Tuning a minibinder against a HEPN domain protein

The target is a HEPN domain-containing protein from Saprospirales, possibly one domain of it: MTKQEYIEYWKAVSEKDWTAAMHLYESGDYLHSLFFAHLVLEKLLKACWVKDNSLDIPPKTHNLLVLLSQTTLSPSVEQLRLLSQMNQFQLDSRYPDYKLNMYRIATKSYTGELLQEIENTIKWLHNSLS

The starting binder has 67 residues: QSEEEEEFQEEYRRLKDRLYRRLAERYRDANDGDPDEVEEEAADEFNREIQALIKKLERRQREEEEQ

Predicted starting complex, target first:
Amino acid sequence: MTKQEYIEYWKAVSEKDWTAAMHLYESGDYLHSLFFAHLVLEKLLKACWVKDNSLDIPPKTHNLLVLLSQTTLSPSVEQLRLLSQMNQFQLDSRYPDYKLNMYRIATKSYTGELLQEIENTIKWLHNSLS
Amino acid sequence: QSEEEEEFQEEYRRLKDRLYRRLAERYRDANDGDPDEVEEEAADEFNREIQALIKKLERRQREEEEQ
């Protein structure tokens, strides 16, 4: 695959994750909605990484702040705060007690407000990939 | 951009430089260490430093609004 094909791959799969996040929100599964929204951000940051670096394969890390640090992006305070906050929703490596606590945090209003901020950040990342 | 935005970007750059140095130093010192564990420790420190920077700036913003 070419570098541009990798970038378009990451963008395309991130759009599927966003669709899943929206469906989960509408069905009342707020924690998993945020998990999928986290995957959107991770994949878009990997697209930005591929754009900004000579290699085509991004680091395997799930840490949004580490990925961001290796791009040419200059985040606003609000964008940096959001990405720092969204690291909490990387659930794959977390134990059940952590997940149970996150279920309590992820209410409808909390999740809805956070998804709006995430959508704004998604637009910012897409603009940087144009 | 304001002087506050320039200060934020410079502090952010300093934290990125610190992350880079921690990765380089720990990789050299961790003869038997798992590279993924070294990266994770340095990444956790970076995350905490970023959170501290954000809290500092949010506190400053609240104080200005209260005037």
């Amino acid at each position: 695959m070419t570098k541009q094909e990798y970038i378009e791959y990451w963008k395309a799969v991130s759009e599927k994750d966003w669709t899943a996040a929206m469906h989960l929100y509408e069905s009342g599964d707020y924690l998993h909605s945020l998990f999928f929204a986290h995957l959107v951000l991770e994949k878009l940051l990997k697209a930005c990484w591929v754009k900004d670096n000579s290699l085509d394969i991004p680091p395997k890390t799930h840490n949004l702040l580490v990925l961001l640090s290796q791009t040419t992006l200059s985040p606003s305070v609000e964008q940096l705060r959001l990405l720092s906050q969204m690291n909490q929703f990387q659930l794959d490596s977390r134990y059940p007690d952590y997940k149970l606590n996150m279920y309590r945090i992820a209410t409808k209003s909390y999740t809805g407000e956070l998804l709006q901020e995430i959508e704004n950040t998604i637009k910012w990342l897409h603009n940087s990939l144009s | 951009q304001s002087e506050e935005e320039e200060e934020f970007q410079e502090e952010y750059r300093r934290l990125k430089d610190r992350l880079y140095r921690r990765l380089a130093e720990r990789y050299r010192d961790a003869n038997d260490g798992d590279p993924d564990e070294v990266e994770e420790e340095a990444a956790d420190e970076f995350n905490r430093e970023i959170q501290a920077l954000i809290k500092k700036l949010e506190r400053r913003q609240r104080e200005e609004e209260e005037q």

The site is mostly helical. The target offers hydrophobic side chains at Leu65, Val66, Leu68, Val77 and Leu80, a loop running through Ser74, Pro75 and Ser76, and polar groups including Asn63, Ser69, Arg81, Ser84 and Asn87. The binder lays two helices across it, with position 8 on the first and positions 46, 50 and 54 on the second supplying much of the packing.

All structures and binding effects here are a prediction model's presumably sensible guesses, not measurements. Each design is made from, and compared with, the best so far, called the reference. Mutations are always in the binder.

Design 1 makes A43T and N47D on the second helix. Ala43 grazes the target's Asn63 and Val66, while Asn47 hydrogen-bonds to Asn63 and rests on Leu65. Predicted affinity is lower. Thr43 and Phe46 both pick up contact with Val66, and Asp47 keeps the hydrogen bond but loses Leu65. A short, charged side chain may sit poorly beside that leucine.

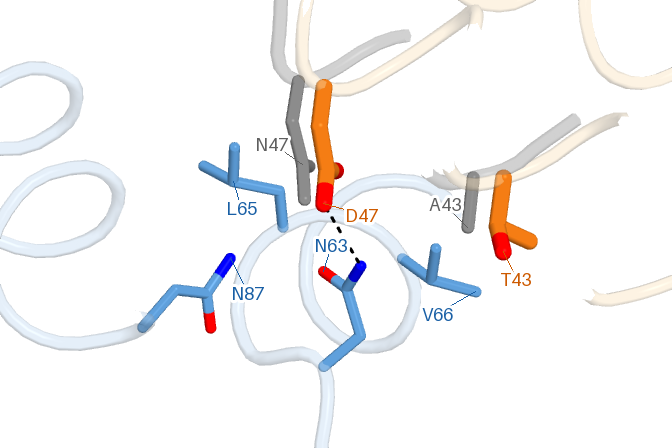
N47D and A43T near the target's Asn63, Leu65 and Val66, with old side chains in gray, new ones in orange and target residues in blue. Only one of the repeated predictions is pictured each time, with dashes for its possible hydrogen bonds; some don't hold up in repeat predictions, and the text doesn't count them.

Design 2 pairs F8L with A43V. Phe8 covers the target's Ser76, Val77 and Leu80, and Ala43 lies at the edge near Val66. The pair lowers predicted affinity. Val43 meets Val66, but the smaller Leu8 falls short of Leu80. The binder gains contacts with Leu68 and Ser84, yet Ile50 loses Leu80 and Asn47 loses Leu65, so looser central packing may be the cost.

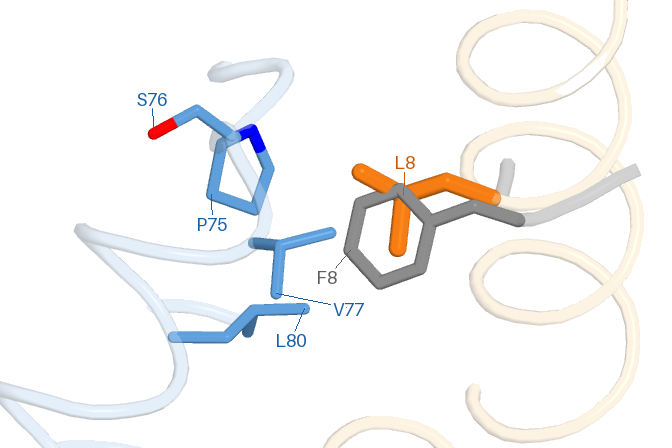
F8L beside the target's Ser76, Val77 and Leu80.

Design 3 trims two side chains with Y12F and I50V. Tyr12 lies against the target's Pro75 and Leu80, and Ile50 spans Leu65 and Leu80. Predicted affinity is about the same. Both replacements keep those partners, and Phe12 adds Leu68, which suggests that the tyrosine hydroxyl and isoleucine's extra carbon are dispensable.

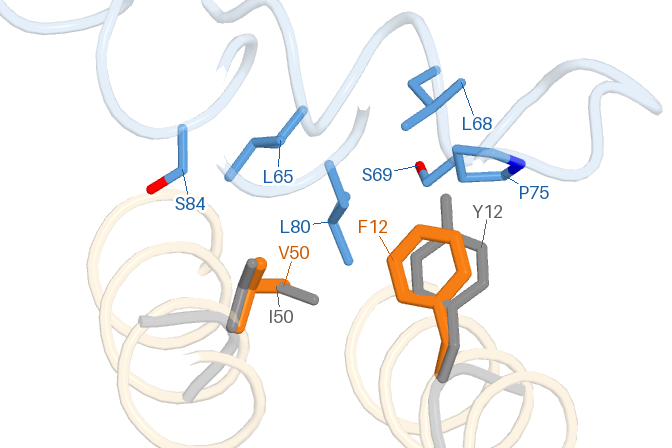
Y12F and I50V among the target's Leu65, Leu68, Pro75 and Leu80.

Design 4 tries Q9T and N47Y, replacing the residues that hydrogen-bond to the target's Pro75 backbone and to Asn63. Predicted affinity is far lower, and the binder can no longer be placed reliably. Threonine may be too short to reach the loop, or tyrosine too bulky beside Leu65.

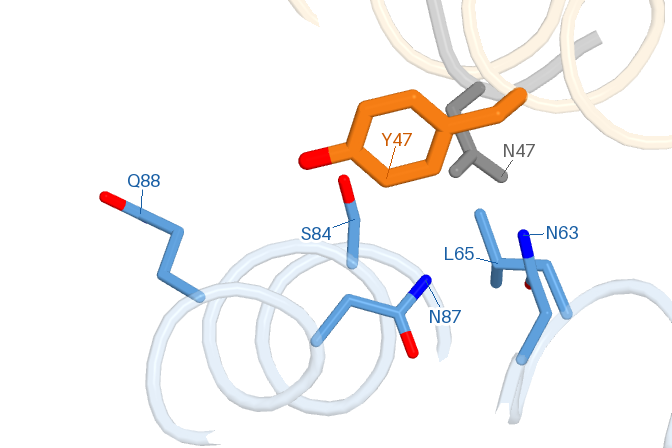
N47Y near the target's Asn63, Leu65 and Asn87.

Design 5 returns to F8L, shrinking the ring over Ser76, Val77 and Leu80, and adds E39R at a position with no lasting target contact. This leaves predicted affinity essentially unchanged. Arg39 stays free and Leu8 again misses Leu80, while the binder gains contacts with Ser74, Leu68 and Ser84. Ile50 and Asn47 keep their packing this time, making A43V the likelier trouble in design 2.

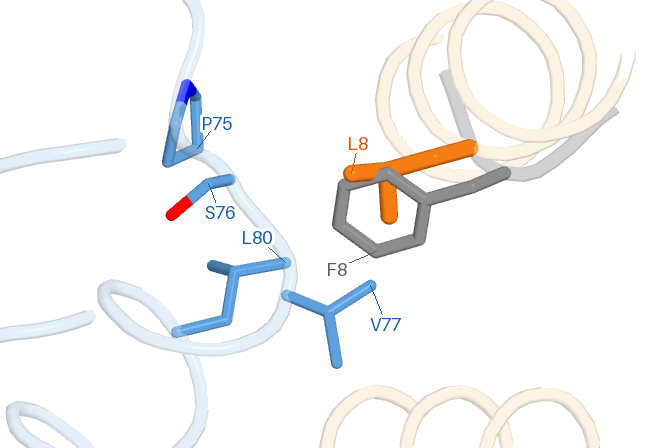
F8L with the target's Pro75, Ser76, Val77 and Leu80.

Design 6 combines F46E and I54L. Phe46 sits on the target's Leu65 and Ser69, and Ile54 on Leu80 and Arg81. Predicted affinity drops sharply, with no dependable binding pose. The more drastic swap is at 46, where a charged group would be costly to bury against Leu65.

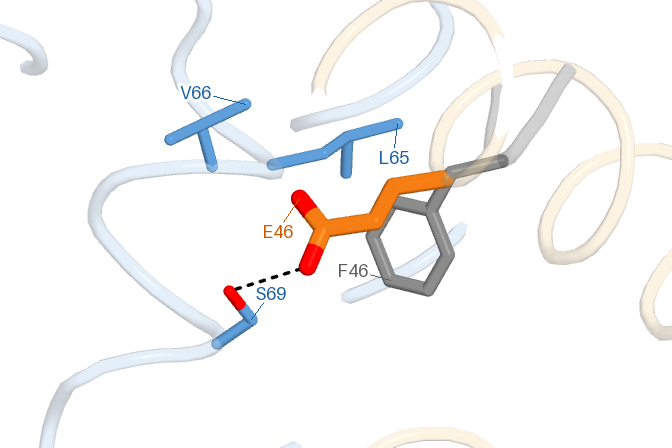
F46E facing the target's Leu65, Val66 and Ser69.

Design 7 makes N47E and I50L. Both original residues touch the target's Leu65, with Asn47 also bonding to Asn63 and Ile50 reaching Leu80. The result is a much lower predicted affinity and an uncertain pose. Either mutation could be responsible: one adds length and charge, and the other moves a branch point in the middle of the interface.

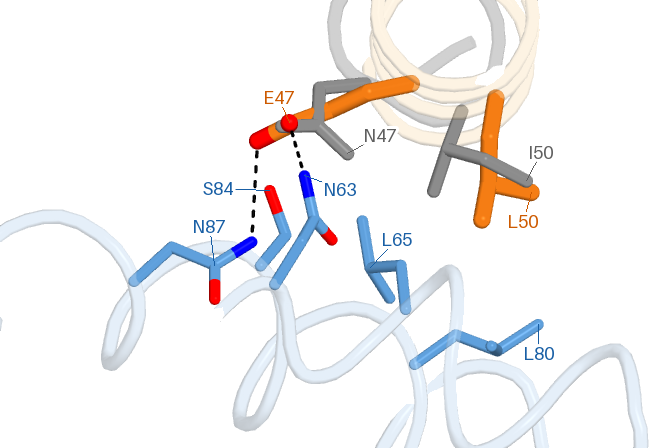
N47E and I50L near the target's Asn63, Leu65 and Leu80.

Design 8 changes both rings on the first helix, with F8W and Y12N. Phe8 and Tyr12 share the target's Leu80 and cover the stretch from Pro75 to Val77. Predicted affinity is lower. Neither new residue keeps a steady contact, and the binder shifts: Lys16 leaves Ser69 for Pro75 and Val77, Asp17 bonds to Ser74, and Gln9 loses its hydrogen bond. The original rings probably help hold this helix in register.

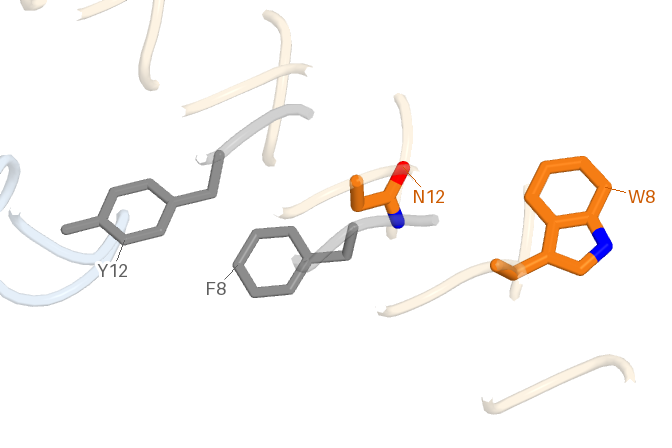
F8W and Y12N, with the earlier binder overlaid on the new pose and no target residues drawn.

Design 9 puts A43D at the rim near Val66 and repeats I54L over Leu80 and Arg81. There is little change in predicted affinity. Asp43 touches Val66 and Leu54 keeps both partners, though Asn47 slips off Leu65. Leucine appears acceptable at 54, which points to F46E as the problem in design 6.

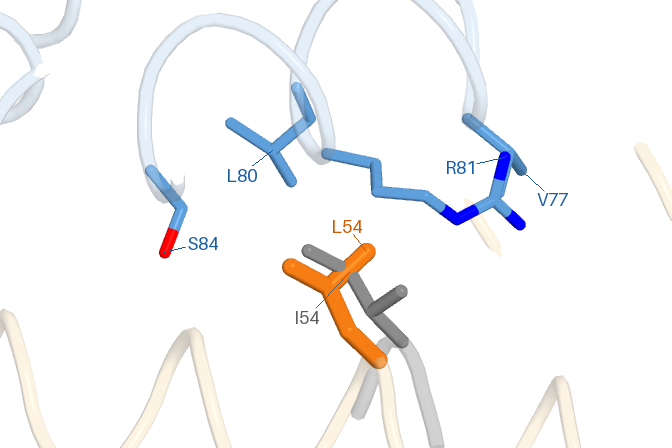
I54L against the target's Leu80 and Arg81.

Design 10 brings back Y12F, over Pro75 and Leu80, alongside L19F. Leu19 only brushes the target's Val66 and Ser69. Predicted affinity comes out lower, even though Phe12 adds Leu68 and Phe19 settles on Val66. Since Y12F was tolerated in design 3, suspicion falls on L19F, but the contacts do not explain the loss.

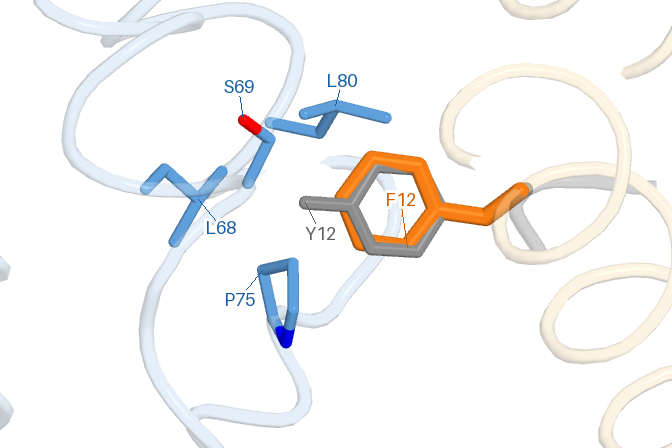
Y12F beside the target's Leu68, Pro75 and Leu80.

Design 11 tests N47V and I54Y. Asn47 engages the target's Asn63 and Leu65, and Ile54 fits against Leu80 and Arg81. Predicted affinity falls a long way, and no clear pose emerges. Valine cannot supply the side-chain hydrogen bond, and tyrosine may need more room than position 54 offers.

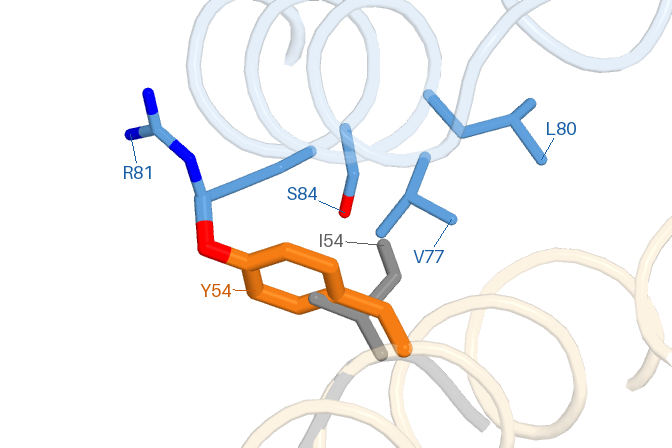
I54Y near the target's Val77, Leu80 and Arg81.

Design 12 combines I50L, between Leu65 and Leu80, with E58R. Glu58 forms a salt bridge with the target's Arg81. Predicted affinity is far lower and the placement is unreliable. An arginine at 58 would turn attraction into repulsion. I50L is also common to this design and design 7, so leucine's shape may be a poor match.

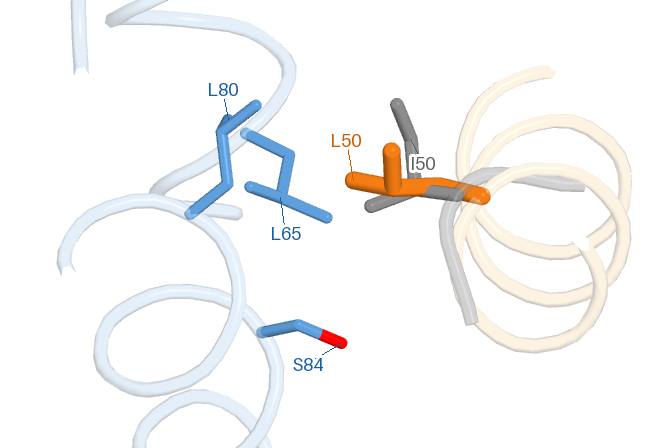
I50L with the target's Leu65, Leu80 and Ser84.

Design 13 makes Q51S and I54E. Gln51 is just within reach of the target's Ser84, and Ile54 lies on Leu80 and Arg81. A large drop in predicted affinity follows, without a convincing pose. Glutamate could in principle pair with Arg81, but it probably cannot replace the hydrophobic cover on Leu80. Serine's shorter reach may also contribute.

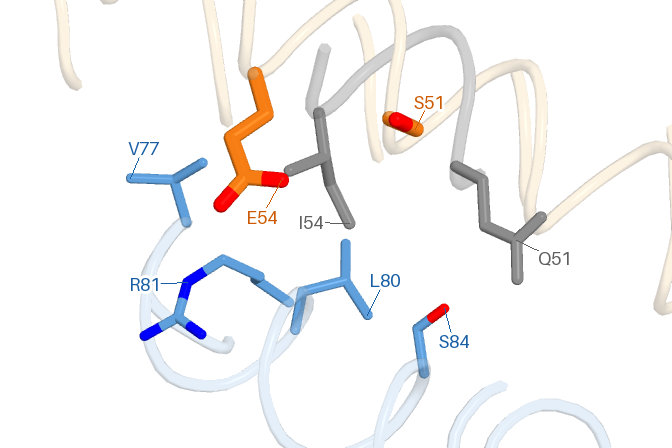
I54E and Q51S near the target's Leu80, Arg81 and Ser84.

Design 14 tries F46Y and I54V, adding a hydroxyl to the ring on Leu65 and Ser69 and shortening the side chain on Leu80 and Arg81. Predicted affinity is higher, and this becomes the reference, carrying both mutations forward. Tyr46 keeps the same partners, Val54 adds Val77, and Gln51 hydrogen-bonds to Ser84. The smaller valine may let the helix seat more closely, though neither mutation is tested alone.

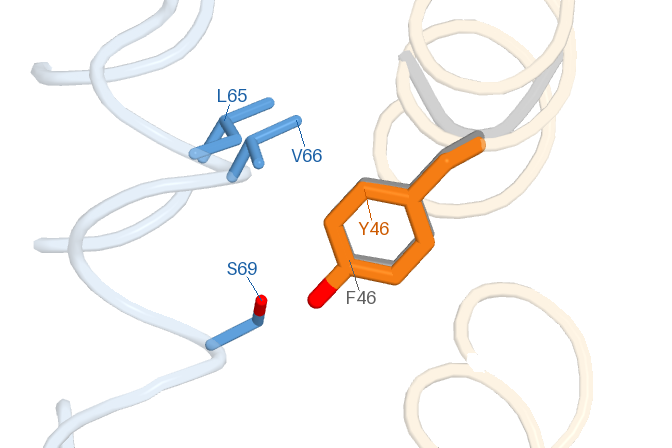
F46Y against the target's Leu65, Val66 and Ser69.

Design 15 makes I50R and V54A. Ile50 and Val54 together cover the target's Leu65, Val77, Leu80 and Arg81. Predicted affinity is much lower, and the binder finds no well-defined position. A long cation at 50 and a lone methyl at 54 would likely leave the hydrophobic center poorly filled.

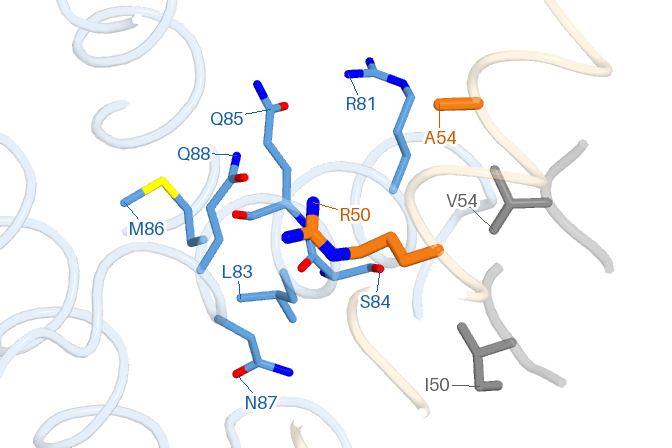
I50R and V54A overlaid on the reference pose, near the target's Arg81, Ser84 and Asn87.

Design 16 pairs Y12T with V54Y. Tyr12 contacts the target's Pro75 and Leu80, and Val54 contacts Val77, Leu80 and Arg81. Here predicted affinity falls steeply and the pose is in doubt. The pair echoes designs 8 and 11: position 12 may need its ring, while 54 may have no room for one.

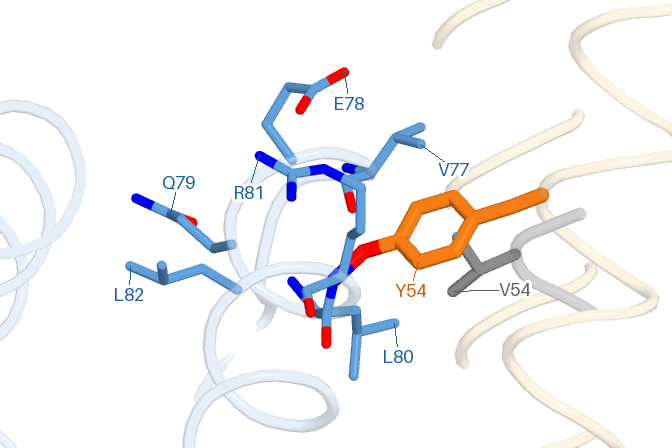
V54Y beside the target's Val77, Leu80 and Arg81.

Design 17 introduces Y20H and revisits N47E. Tyr20, on the first helix, has no consistent target contact, while Asn47 touches Asn63 and Leu65. The pair gives a higher predicted affinity, and both mutations enter the new reference. His20 rests on the target's Ser69 and hydrogen-bonds to its side chain and backbone, a job that suits a compact polar ring. Glu47 keeps Leu65 and trades Asn63 for packing and a hydrogen bond with Asn87. Its fit here strengthens the case against I50L in design 7.

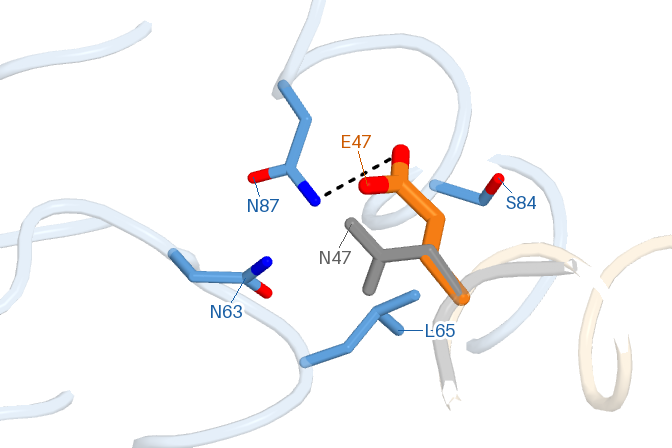
N47E among the target's Asn63, Leu65 and Asn87.

Design 18 makes E7R, at a position clear of the target, and E47N, restoring the original residue in place of the glutamate on Leu65 and Asn87. Predicted affinity holds about level. Arg7 stays out of contact, and Asn47 returns to Asn63 while keeping Leu65. Either hydrogen bond seems to serve, hinting that His20 supplied much of the previous gain.

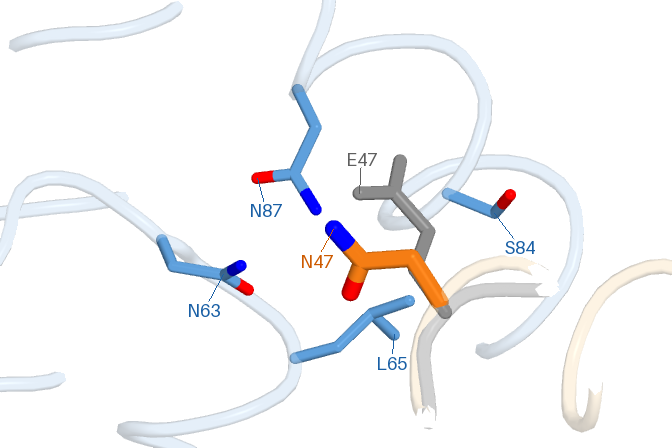
E47N near the target's Asn63, Leu65 and Asn87.

Design 19 tries R28A and L57F. Arg28 makes no regular target contact, and Leu57 leans on the target's Val77. Predicted affinity hardly moves. Ala28 is also free, and Phe57 still meets only Val77, so the larger ring seems to add little. Gln9 regains its bond to the Pro75 backbone, while Leu19 loses Val66 and Glu47 packs less against Asn87.

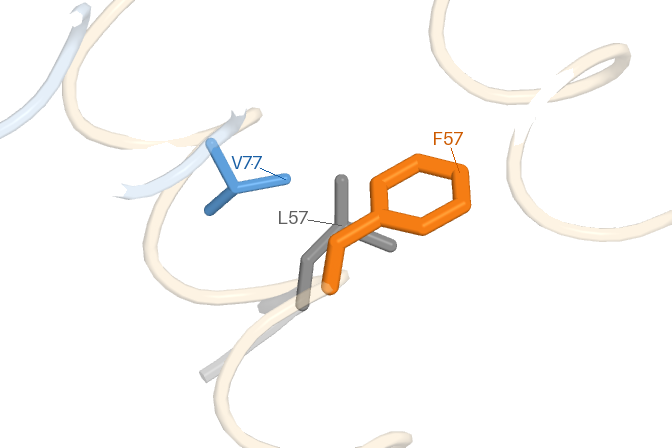
L57F next to the target's Val77.

The best overall is design 17, which carries Y20H, F46Y, N47E and I54V. Its interface is modelled with confidence, and its predicted affinity is far higher than the starting binder's.

The final sequence is: QSEEEEEFQEEYRRLKDRLHRRLAERYRDANDGDPDEVEEEAADEYEREIQALVKKLERRQREEEEQ

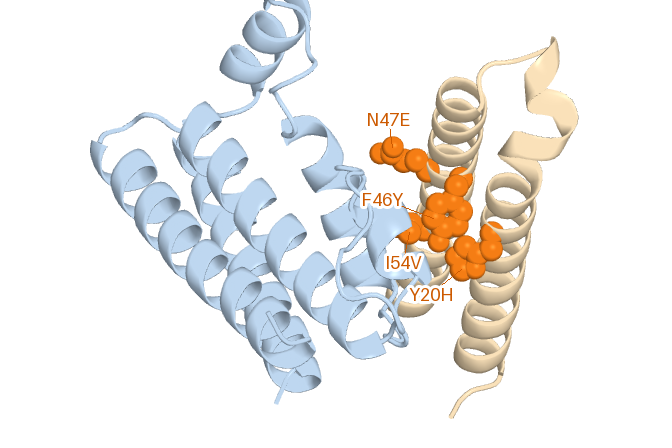
The final complex, with the target in pale blue, the binder in pale orange and the mutated side chains as orange spheres.

For this target, the predictions favor close hydrophobic cover over Leu65, Val77 and Leu80. On the binder, that means phenylalanine or tyrosine at 12 and 46, isoleucine or valine at 50, and a modest aliphatic residue at 54, with valine in the best design. Positions 8 and 57 accept leucine or phenylalanine. Around that center, they favor polar side chains with the reach to find a partner: histidine at 20 for the target's Ser69, asparagine or glutamate at 47 for Asn63 or Asn87, glutamine at 51 for Ser84, and glutamate at 58 for Arg81.

The disfavored changes all come from paired mutations, so individual blame is tentative. Still, the predictions argue against charge at 46, 50 or 54, leucine at 50, tyrosine at 47 or 54, small polar residues at 12, and a positive charge facing Arg81. Phenylalanine at 19 and threonine or valine at 43 also accompany lower predicted affinity, even though each packs against Val66.